# Fitting a nanobody to the strands of a GFA family protein

The surface this nanobody covers is a patch of neighboring β-strands and nearby loops on a GFA family protein from Alphaproteobacteria. One strand offers backbone groups for hydrogen bonding, and beside it lie small side chains that a binder can rest against.

Target sequence: MNDDPLGAKATRTAQCACGQLVVACKGDPEKVSACHCLECQRRTGSVFGIAAFYRIENTSPAGASSIYERIGDSGFAVTHHFCPHCGSTVYWYPARKAGFVAVAVGSFADPAFPAPEQMVYEHHCHHWLAK

Starting nanobody: QVQLVESGGGLVQAGGSLRLSCAASERTSNILVMGWFRQAPGKEREFVAAILLLSDFTDYADSVKGRFTISRDNNKNTISLQMNSLKPEDTAVYYCAAAAQNAIFNSEKDYDHWGQGTQVTVSS

Predicted structure:
């Protein structure tokens, strides 16, 4: 059996700032996407949002979450789960991608996490990020 | 500071079973992941199994999958490793480990706290 040392099967954890809302994610994400839309900027309080997409069966959320549901620019609902104690949004369920959960890449607290291979809404990118 | 104490190691014949336990201090609410690593003489320490304490989500090294089961004791700050169908290559010192923050389950550098280890010897 050819094993990659860190392997596509490694389980990672993502967590909110206080640690009580967590999701275990098995293997590598199916896709990592950076979104520059203004709503992702508002929601993150930063200059873009980065999501790792996992099949739901490869994830296990735990802890208490509060929900914020919004109809995205594509017309589909997005159901965000955030920590009621510290406010971090850790994961969300985009109705447009049935069977998937998006996990906030920053919640893994791992600078070696796979880079985004997709960027969307780039016309809203802050001009000083041009690299 | 979390203190980890392993127990249950020993000598067993090939094909036999052992159950290891690891007791953590009363601060398990500050612990996200607990797991087991092992080190055979002359080899690097390697991942065996881990559990996410909040959800009981588990993962295993391929070499032990189907033979070993990690579990959490609900009324104690204790995890266990049930080891069945033991083989001589399972002979090692087994270490309990805990991570208080984000962890990749099989990345030993992500674990902040380590026990002293317990010897498991599987004879032919």
């Amino acid at each position: 059996m050819n094993d990659d040392p860190l392997g596509a099967k490694a389980t990672r954890t993502a967590q909110c700032a206080c640690g009580q809302l967590v999701v275990a994610c098995k293997g590598d994400p199916e896709k990592v996407s950076a979104c520059h839309c203004l709503e992702c900027q508002r929601r993150t309080g930063s200059v873009f949002g980065i999501a790792a997409f996992y099949r739901i069966e490869n994830t296990s959320p735990a802890g208490a979450s509060s929900i914020y549901e919004r109809i995205g620019d594509s017309g589909f609902a997005v159901t965000h789960h955030f920590c009621p104690h510290c406010g971090s949004t850790v994961y969300w369920y985009p109705a447009r991608k049935a069977g998937f959960v998006a996990v906030a890449v920053g919640s893994f607290a791992d600078p070696a996490f796979p880079a985004p291979e997709q960027m969307v809404y780039e016309h809203h990118c802050h001009h000083w990020l041009a690299k | 500071q979390v203190q980890l104490v392993e127990s249950g190691g020993g000598l067993v014949q090939a094909g036999g079973s052992l159950r290891l336990s690891c007791a953590a201090s009363e601060r398990t609410s500050n612990i996200l992941v607990m797991g087991w690593f092992r080190q055979a003489p002359g080899k690097e320490r390697e991942f065996v199994a881990a559990i996410l304490l909040l959800s009981d989500f588990t993962d295993y090294a391929d070499s032990v999958k189907g033979r070993f089961t990690i579990s959490r004791d609900n009324n104690k700050n204790t995890i266990s490793l049930q080891m069945n169908s033991l083989k001589p290559e399972d002979t090692a010192v087994y270490y309990c480990a805990a991570a208080a923050q984000n962890a990749i389950f099989n990345s030993e550098k992500d674990y902040d706290h380590w026990g002293q280890g317990t010897q498991v010897t599987v004879s032919s």

The structures and binding effects described here all come from a structure prediction model, not from experiments. Residues are numbered sequentially along each chain, with no antibody scheme.

At the start, the nanobody's CDR3 loop pairs with the backbone of target Thr11 and Thr13, while CDR2 covers target Val22, Ala24 and Ser60. Each variant is built on, and compared with, the best design so far, called the template. Replacements come in groups, so the reasons offered are inferences.

## The strand edge and the face beside it

The first variant changes CDR3 Asn102 to Asp and Phe105 to Tyr. Asn102 hydrogen-bonds to the backbone of target Thr13 and Ser107, and Phe105 pairs with and rests on target Thr11. The change is predicted to impair binding severely, leaving no reliable pose. Aspartate lacks asparagine's hydrogen-bond donor, which may matter here, though the tyrosine could also be responsible.

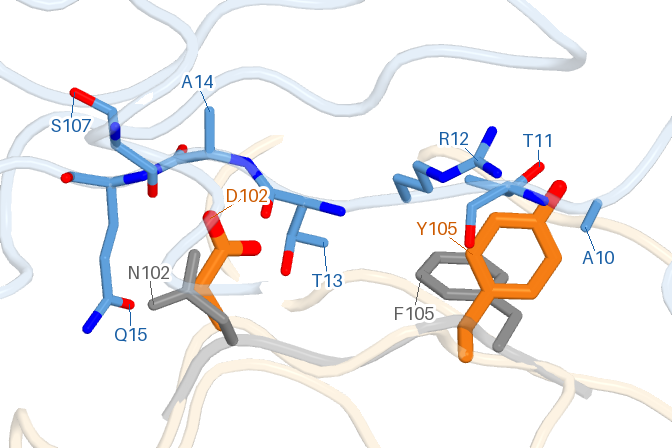
Asn102 to Asp and Phe105 to Tyr overlaid on the template pose, with old side chains gray, new ones orange and target residues, including Thr11, Thr13 and Gln15, blue. These views use one predicted model apiece and draw its polar contacts as dashes; the description keeps to bonds found in a majority of the models.

Next, binder Ser55 goes to Tyr and Phe105 to His. The serine hydrogen-bonds to target Ser60, while the phenylalanine covers target Thr11. This variant greatly underperforms in silico and cannot be placed with confidence. Tyrosine may crowd the serine's site, and histidine may be too polar for its own.

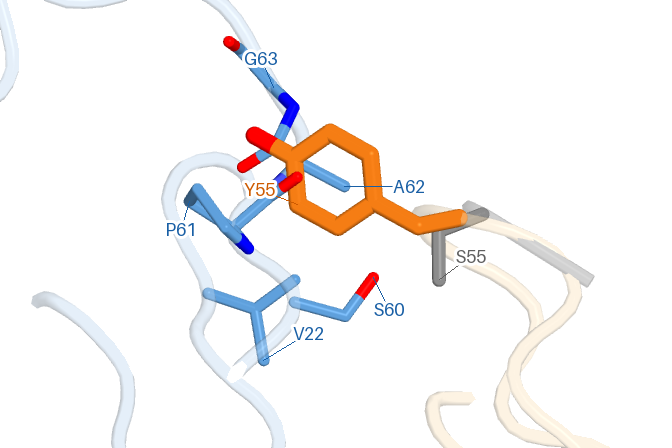
Ser55 to Tyr, overlaid near target Val22, Ser60 and Ala62.

Another variant combines binder Leu52 to Phe, Gln101 to Ser and Phe105 to Ser. On the target, the old residues respectively contact Val22, graze Gln15 and cover Thr11. Predicted binding is sharply impaired, with no clear docking. Shrinking a phenyl ring to serine plausibly removes useful nonpolar surface.

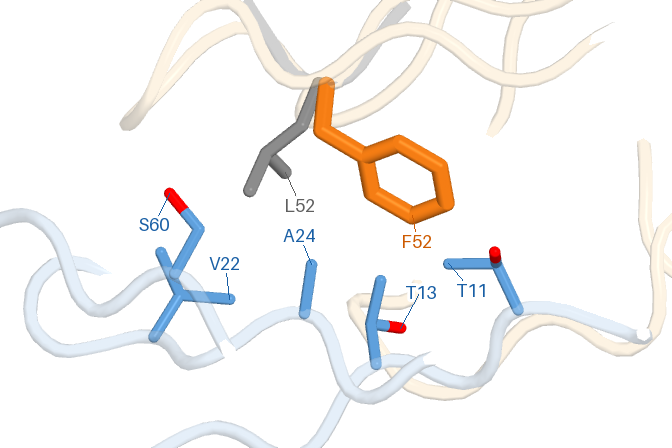
Leu52 to Phe, overlaid near target Thr13, Val22 and Ala24.

Binder Leu54 to Lys, Phe57 to Leu and Ala103 to Glu come together. Leu54 lies on target Val22, Phe57 spans target Thr11, Ala24 and Ser60, and Ala103 pairs with target Thr13. The combination underperforms badly in silico, and its pose is uncertain. Losing the broad ring, or placing a charge at the strand pairing, could explain this.

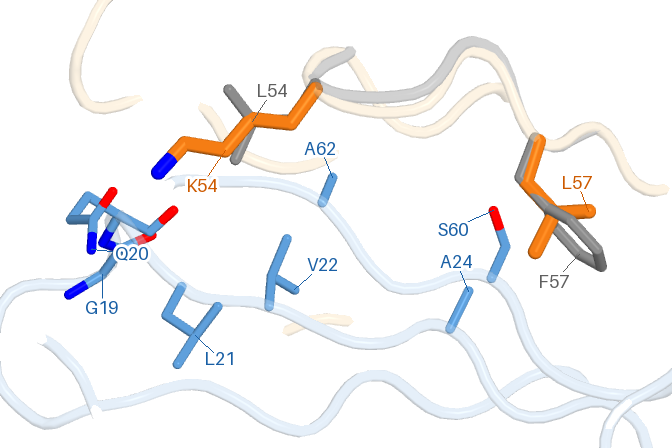
Phe57 to Leu and Leu54 to Lys, overlaid near target Val22, Ala24 and Ser60.

Leu32 to Thr in CDR1 and Leu54 to Trp in CDR2 replace residues that lean on target Val22, with Leu32 also reaching target Thr13. The pair is predicted to impair binding heavily. No dependable complex emerges, perhaps because tryptophan is too bulky for the spot.

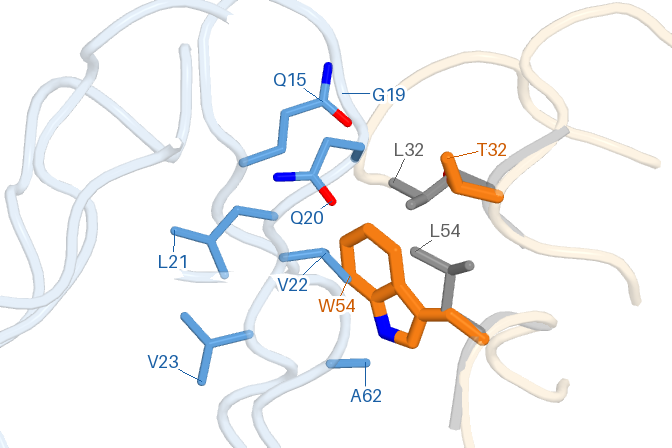
Leu54 to Trp and Leu32 to Thr, overlaid near target Gln15, Gly19 and Val22.

The next variant takes binder Leu54 to Lys, Phe105 to Leu and Glu108 to Arg. Leu54 sits on target Val22 and Phe105 on target Thr11, while Glu108 has no consistent partner. It outperforms the starting design in silico and becomes the template.

The pose shifts. Lys54 meets target Gly19, Arg108 brushes target Asp3, and Leu105 keeps the backbone pairing while touching target Thr11 and Thr13. Binder Leu52 also gains target Thr13, which binder Leu32 gives up. Leucine may fit the threonines' methyl groups more snugly than a ring does. Lys54 also appeared in a losing variant, so it guarantees nothing alone.

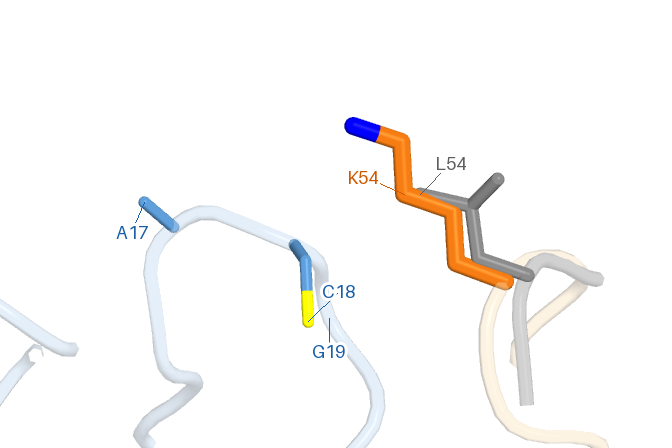
Leu54 to Lys near target Ala17, Cys18 and Gly19, with the old binder laid onto the new pose.

## The flanking loops and the strands between

On this template, binder Phe57 goes to Leu, Ile104 to Pro and Ser107 to Ala. Phe57 covers target Val22, Ala24 and Ala62, Ile104 lies against target Ala10 and Arg12, and the serine hydrogen-bonds to target Asp3. Binding is predicted to be greatly impaired, with no trustworthy pose. Proline could distort the paired strand, and leucine again offers less surface than the ring.

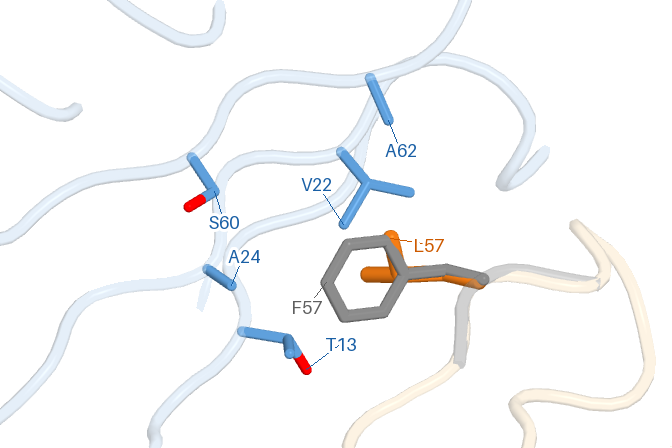
Phe57 to Leu, overlaid near target Val22, Ala24 and Ala62.

Asn102 to Asp and Asn106 to Leu alter the amides of CDR3. Asn102 now hydrogen-bonds to target Thr13, Gln15 and the Phe108 backbone, and Asn106 to the backbone of target Lys9 and Thr11. The variant strongly underperforms in silico and finds no convincing position. Neither new side chain can donate a hydrogen bond, a possible cause.

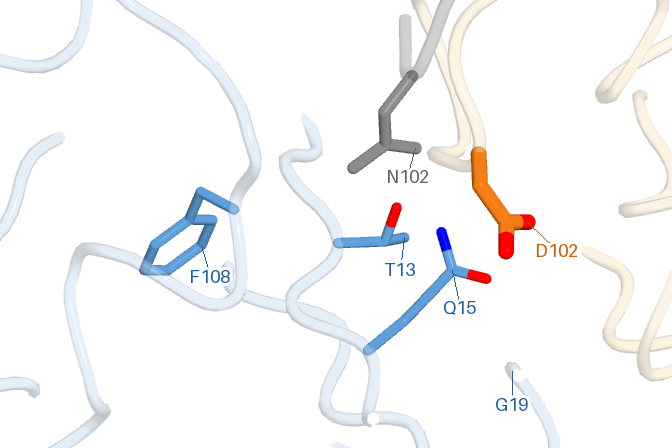
Asn102 to Asp, overlaid near target Thr13, Gln15 and Phe108.

Binder Lys54 to Val and Ser107 to Arg replace the residues touching target Gly19 and Asp3, respectively. This is predicted to impair binding, though a shifted complex remains. Val54 meets target Ala62, Arg107 finds no lasting partner, and binder Leu52 leaves target Thr13 and Val22. New contacts, such as binder Leu32 with target Val22, apparently do not repay the lost packing and hydrogen bond.

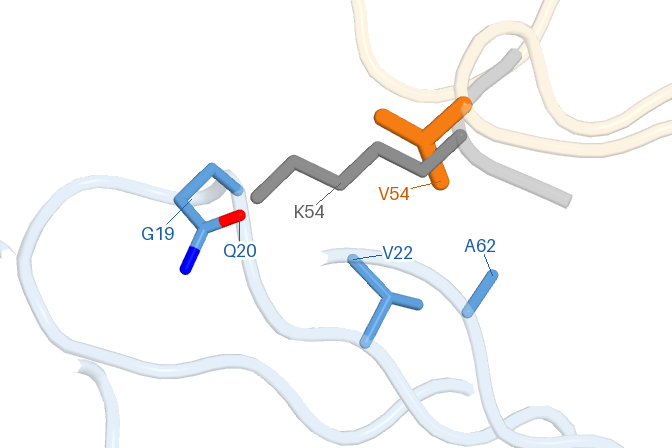
Lys54 to Val near target Gly19, Val22 and Ala62, with the old binder laid onto the new pose.

Within CDR3, Leu105 goes to Tyr, Asn106 to His and Lys109 to Tyr. Leu105 and Asn106 hold the target stretch from Lys9 to Thr13, and the Lys109 backbone hydrogen-bonds to target Asp3. In silico, the variant underperforms by a wide margin, its placement unresolved. The rings may be hard to accommodate so close to the target backbone.

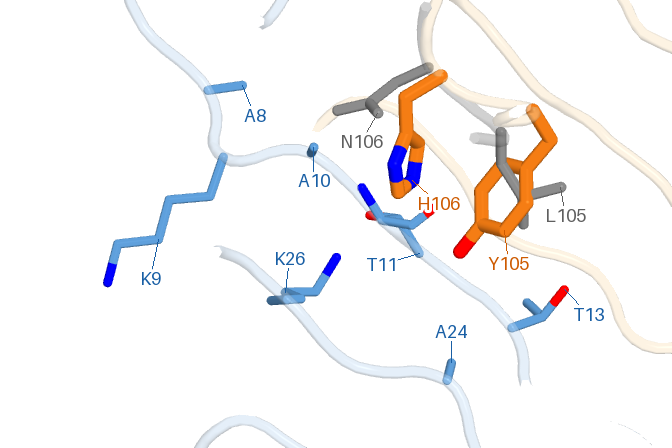
Asn106 to His and Leu105 to Tyr, overlaid near target Lys9, Ala10 and Thr11.

Binder Lys54 to Met and Leu105 to Gln change the residue beside target Gly19 and the one over target Thr11 and Thr13. The model predicts severely impaired binding and offers no firm pose. Glutamine is near leucine in size, so its polarity is a reasonable suspect.

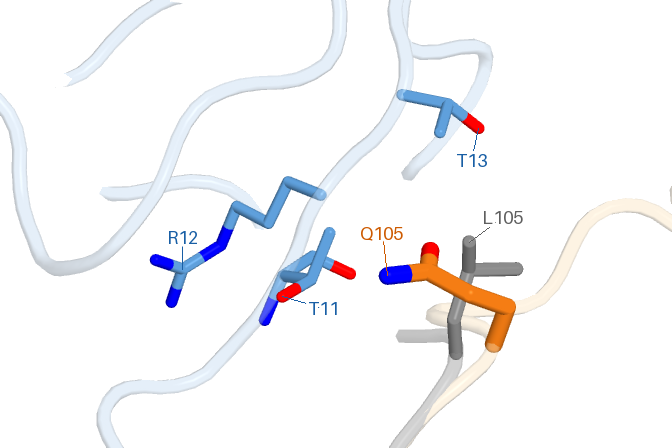
Leu105 to Gln, overlaid near target Thr11, Arg12 and Thr13.

## Around target Thr13 and along its strand

Binder Leu32 to Asn is paired with Asn102 to Gly. Leu32 has no stable contact in this template, whereas Asn102 hydrogen-bonds to target Thr13, Gln15 and Phe108. The pair is predicted to improve binding, and both replacements join the template.

Asn32 only grazes target Gln15, and Gly102 only grazes target Thr13. However, binder Ala103 gains a backbone hydrogen bond with Thr13 and contact with target Asp110. Binder Asp59 settles against target Thr11, while Phe57 leaves target Ala62. Glycine's small size and flexibility may let its neighbor pair with the strand, outweighing the lost side-chain bonds.

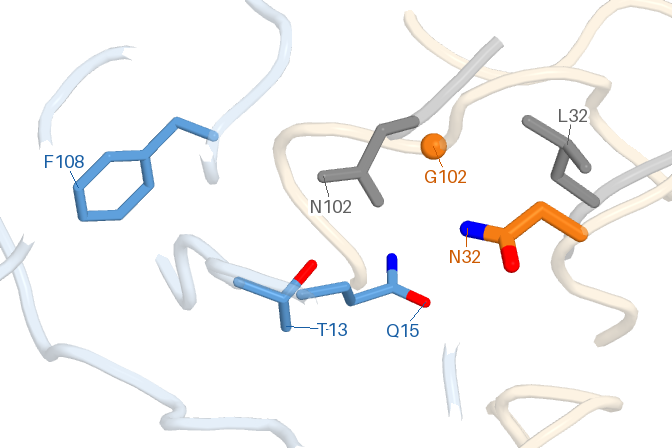
Asn102 to Gly and Leu32 to Asn beside target Thr13, Gln15 and Phe108.

From there, binder Asn32 goes to Pro and Leu105 to Val. The asparagine lightly touches target Gln15, and the leucine covers target Thr11 and Thr13. This variant greatly underperforms in silico, without a credible pose. Valine is nonpolar but may be too short, and proline could reshape CDR1.

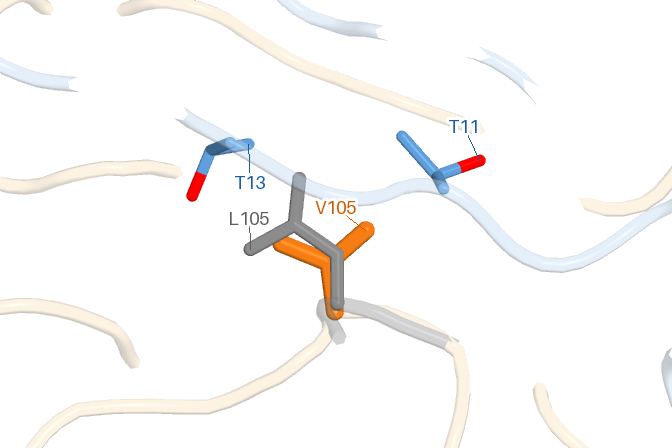
Leu105 to Val, overlaid near target Thr11 and Thr13.

The next set is binder Ser55 to Leu, Gly102 to Leu and Ala103 to Gln. Ser55 rests on target Gln20, Gly102 skims target Thr13, and Ala103 pairs with that threonine and touches target Asp110. Predicted binding is heavily impaired.

The complex still forms in the model. Leu55 meets target Val22 and Ala62, the Leu102 backbone bonds to target Thr13, and Gln103 keeps the pairing and adds a hydrogen bond to target Ala109. Yet binder Leu52, Lys54 and Ile104 lose target Thr13, Gly19 and Arg12, respectively. The larger side chains may win local contacts while propping the rest of the interface apart.

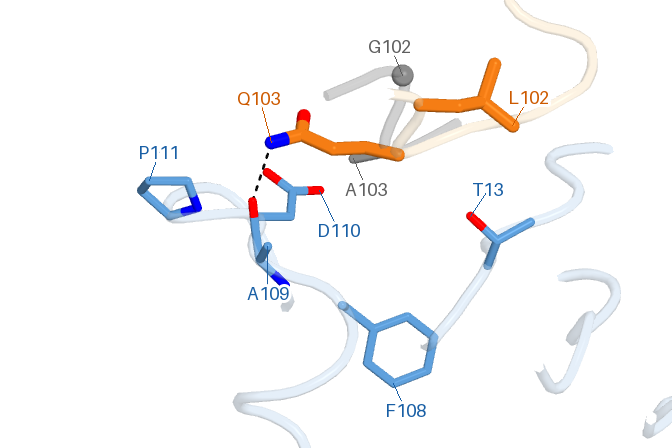
Ala103 to Gln and Gly102 to Leu beside target Thr13, Ala109 and Asp110.

CDR3 then receives Gln101 to Val, Ile104 to Glu and Leu105 to Tyr. Gln101 brushes target Ala109, Ile104 contacts target Ala10 and Arg12, and Leu105 covers the threonines. The variant underperforms badly in silico, and no pose is reliable. Glutamate might seem a natural partner for arginine, but the site may prefer nonpolar contact with the arginine's carbon chain.

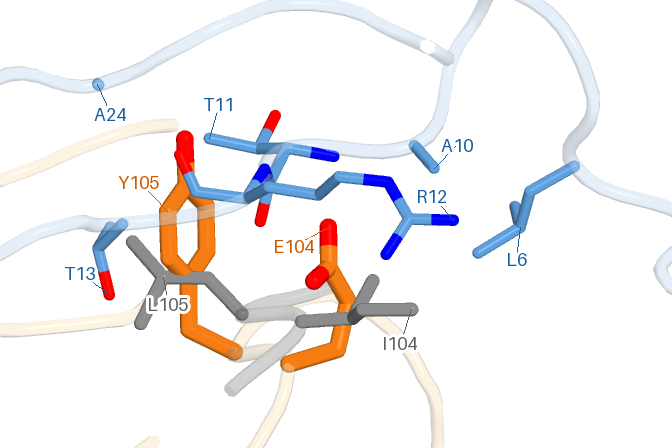
Ile104 to Glu and Leu105 to Tyr, overlaid near target Ala10, Thr11 and Arg12.

Binder Ala103 to His and Asn106 to Trp change both ends of the paired segment. Ala103 meets target Thr13 and Asp110, while Asn106 touches target Leu6 and Ala10 and bonds to the nearby backbone. Together they are predicted to impair binding sharply, leaving the docking uncertain. Either ring could push the strands apart.

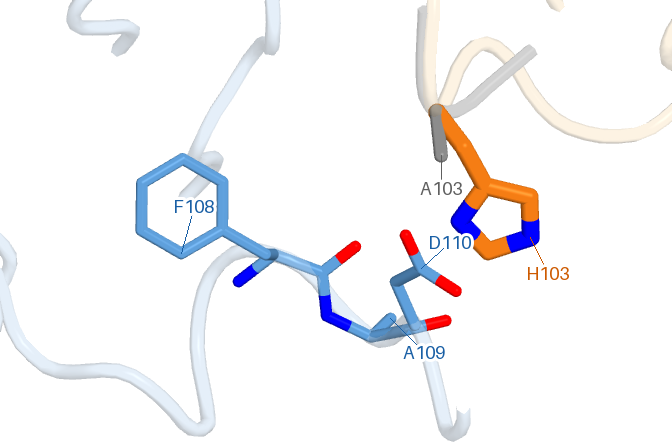
Ala103 to His beside target Phe108, Ala109 and Asp110.

Binder Leu52 to Gln, Ile104 to Ser and Leu105 to Gln put polar groups where nonpolar ones cover target Val22 and the stretch from Ala10 to Thr13. This variant strongly underperforms in silico and has no well-defined pose. Loss of hydrophobic packing is the likely reason.

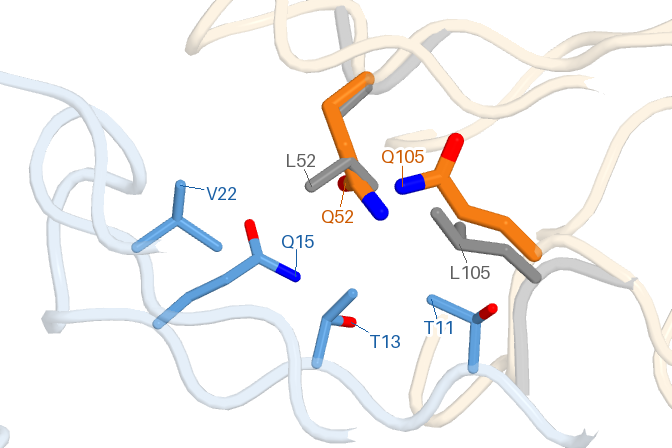
Leu52 to Gln and Leu105 to Gln, overlaid near target Thr11, Thr13 and Val22.

## The interface as a whole

The best design carries Leu32 to Asn, Leu54 to Lys, Asn102 to Gly, Phe105 to Leu and Glu108 to Arg. It far outperforms the starting nanobody in silico, although confidence in its predicted interface is only moderate.

Final nanobody: QVQLVESGGGLVQAGGSLRLSCAASERTSNINVMGWFRQAPGKEREFVAAILLKSDFTDYADSVKGRFTISRDNNKNTISLQMNSLKPEDTAVYYCAAAAQGAILNSRKDYDHWGQGTQVTVSS

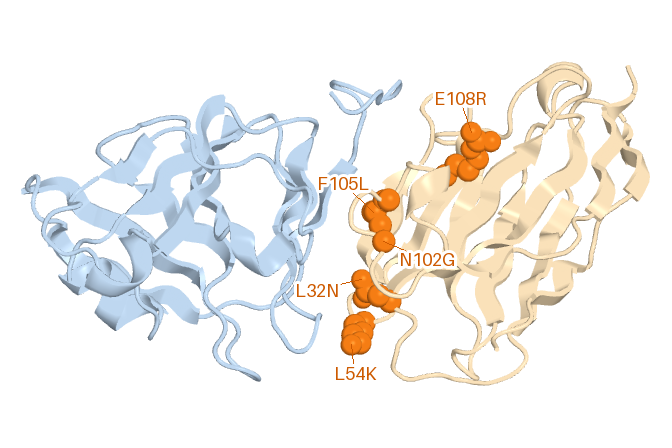
The final complex, with the target pale blue, the binder pale orange and side chains that differ from the start as orange spheres.

The predictions favor a CDR3 that lies along the target's strand, with the backbones of binder Ala103 and Leu105 paired to target Thr13 and Thr11. They favor very small residues at binder positions 102 and 103, nonpolar isoleucine at 104, leucine at 105, and an asparagine at 106 that bonds to the backbone of target Lys9 and Thr11.

In CDR2, the favored arrangement puts nonpolar Leu52 over target Thr13 and Val22, and aromatic Phe57 over target Ala24 and Ser60. Polar residues border them: Lys54 by target Gly19, a small Ser55 by target Gln20, and Asp59 hydrogen-bonded to target Thr11.

No replacement is tested alone, but the predictions consistently disfavor variants with added bulk at binder positions 55, 103 or 106, aspartate at 102, proline at 104, or polar groups at 104 or 105. What they favor is close backbone pairing with compact nonpolar packing beside it.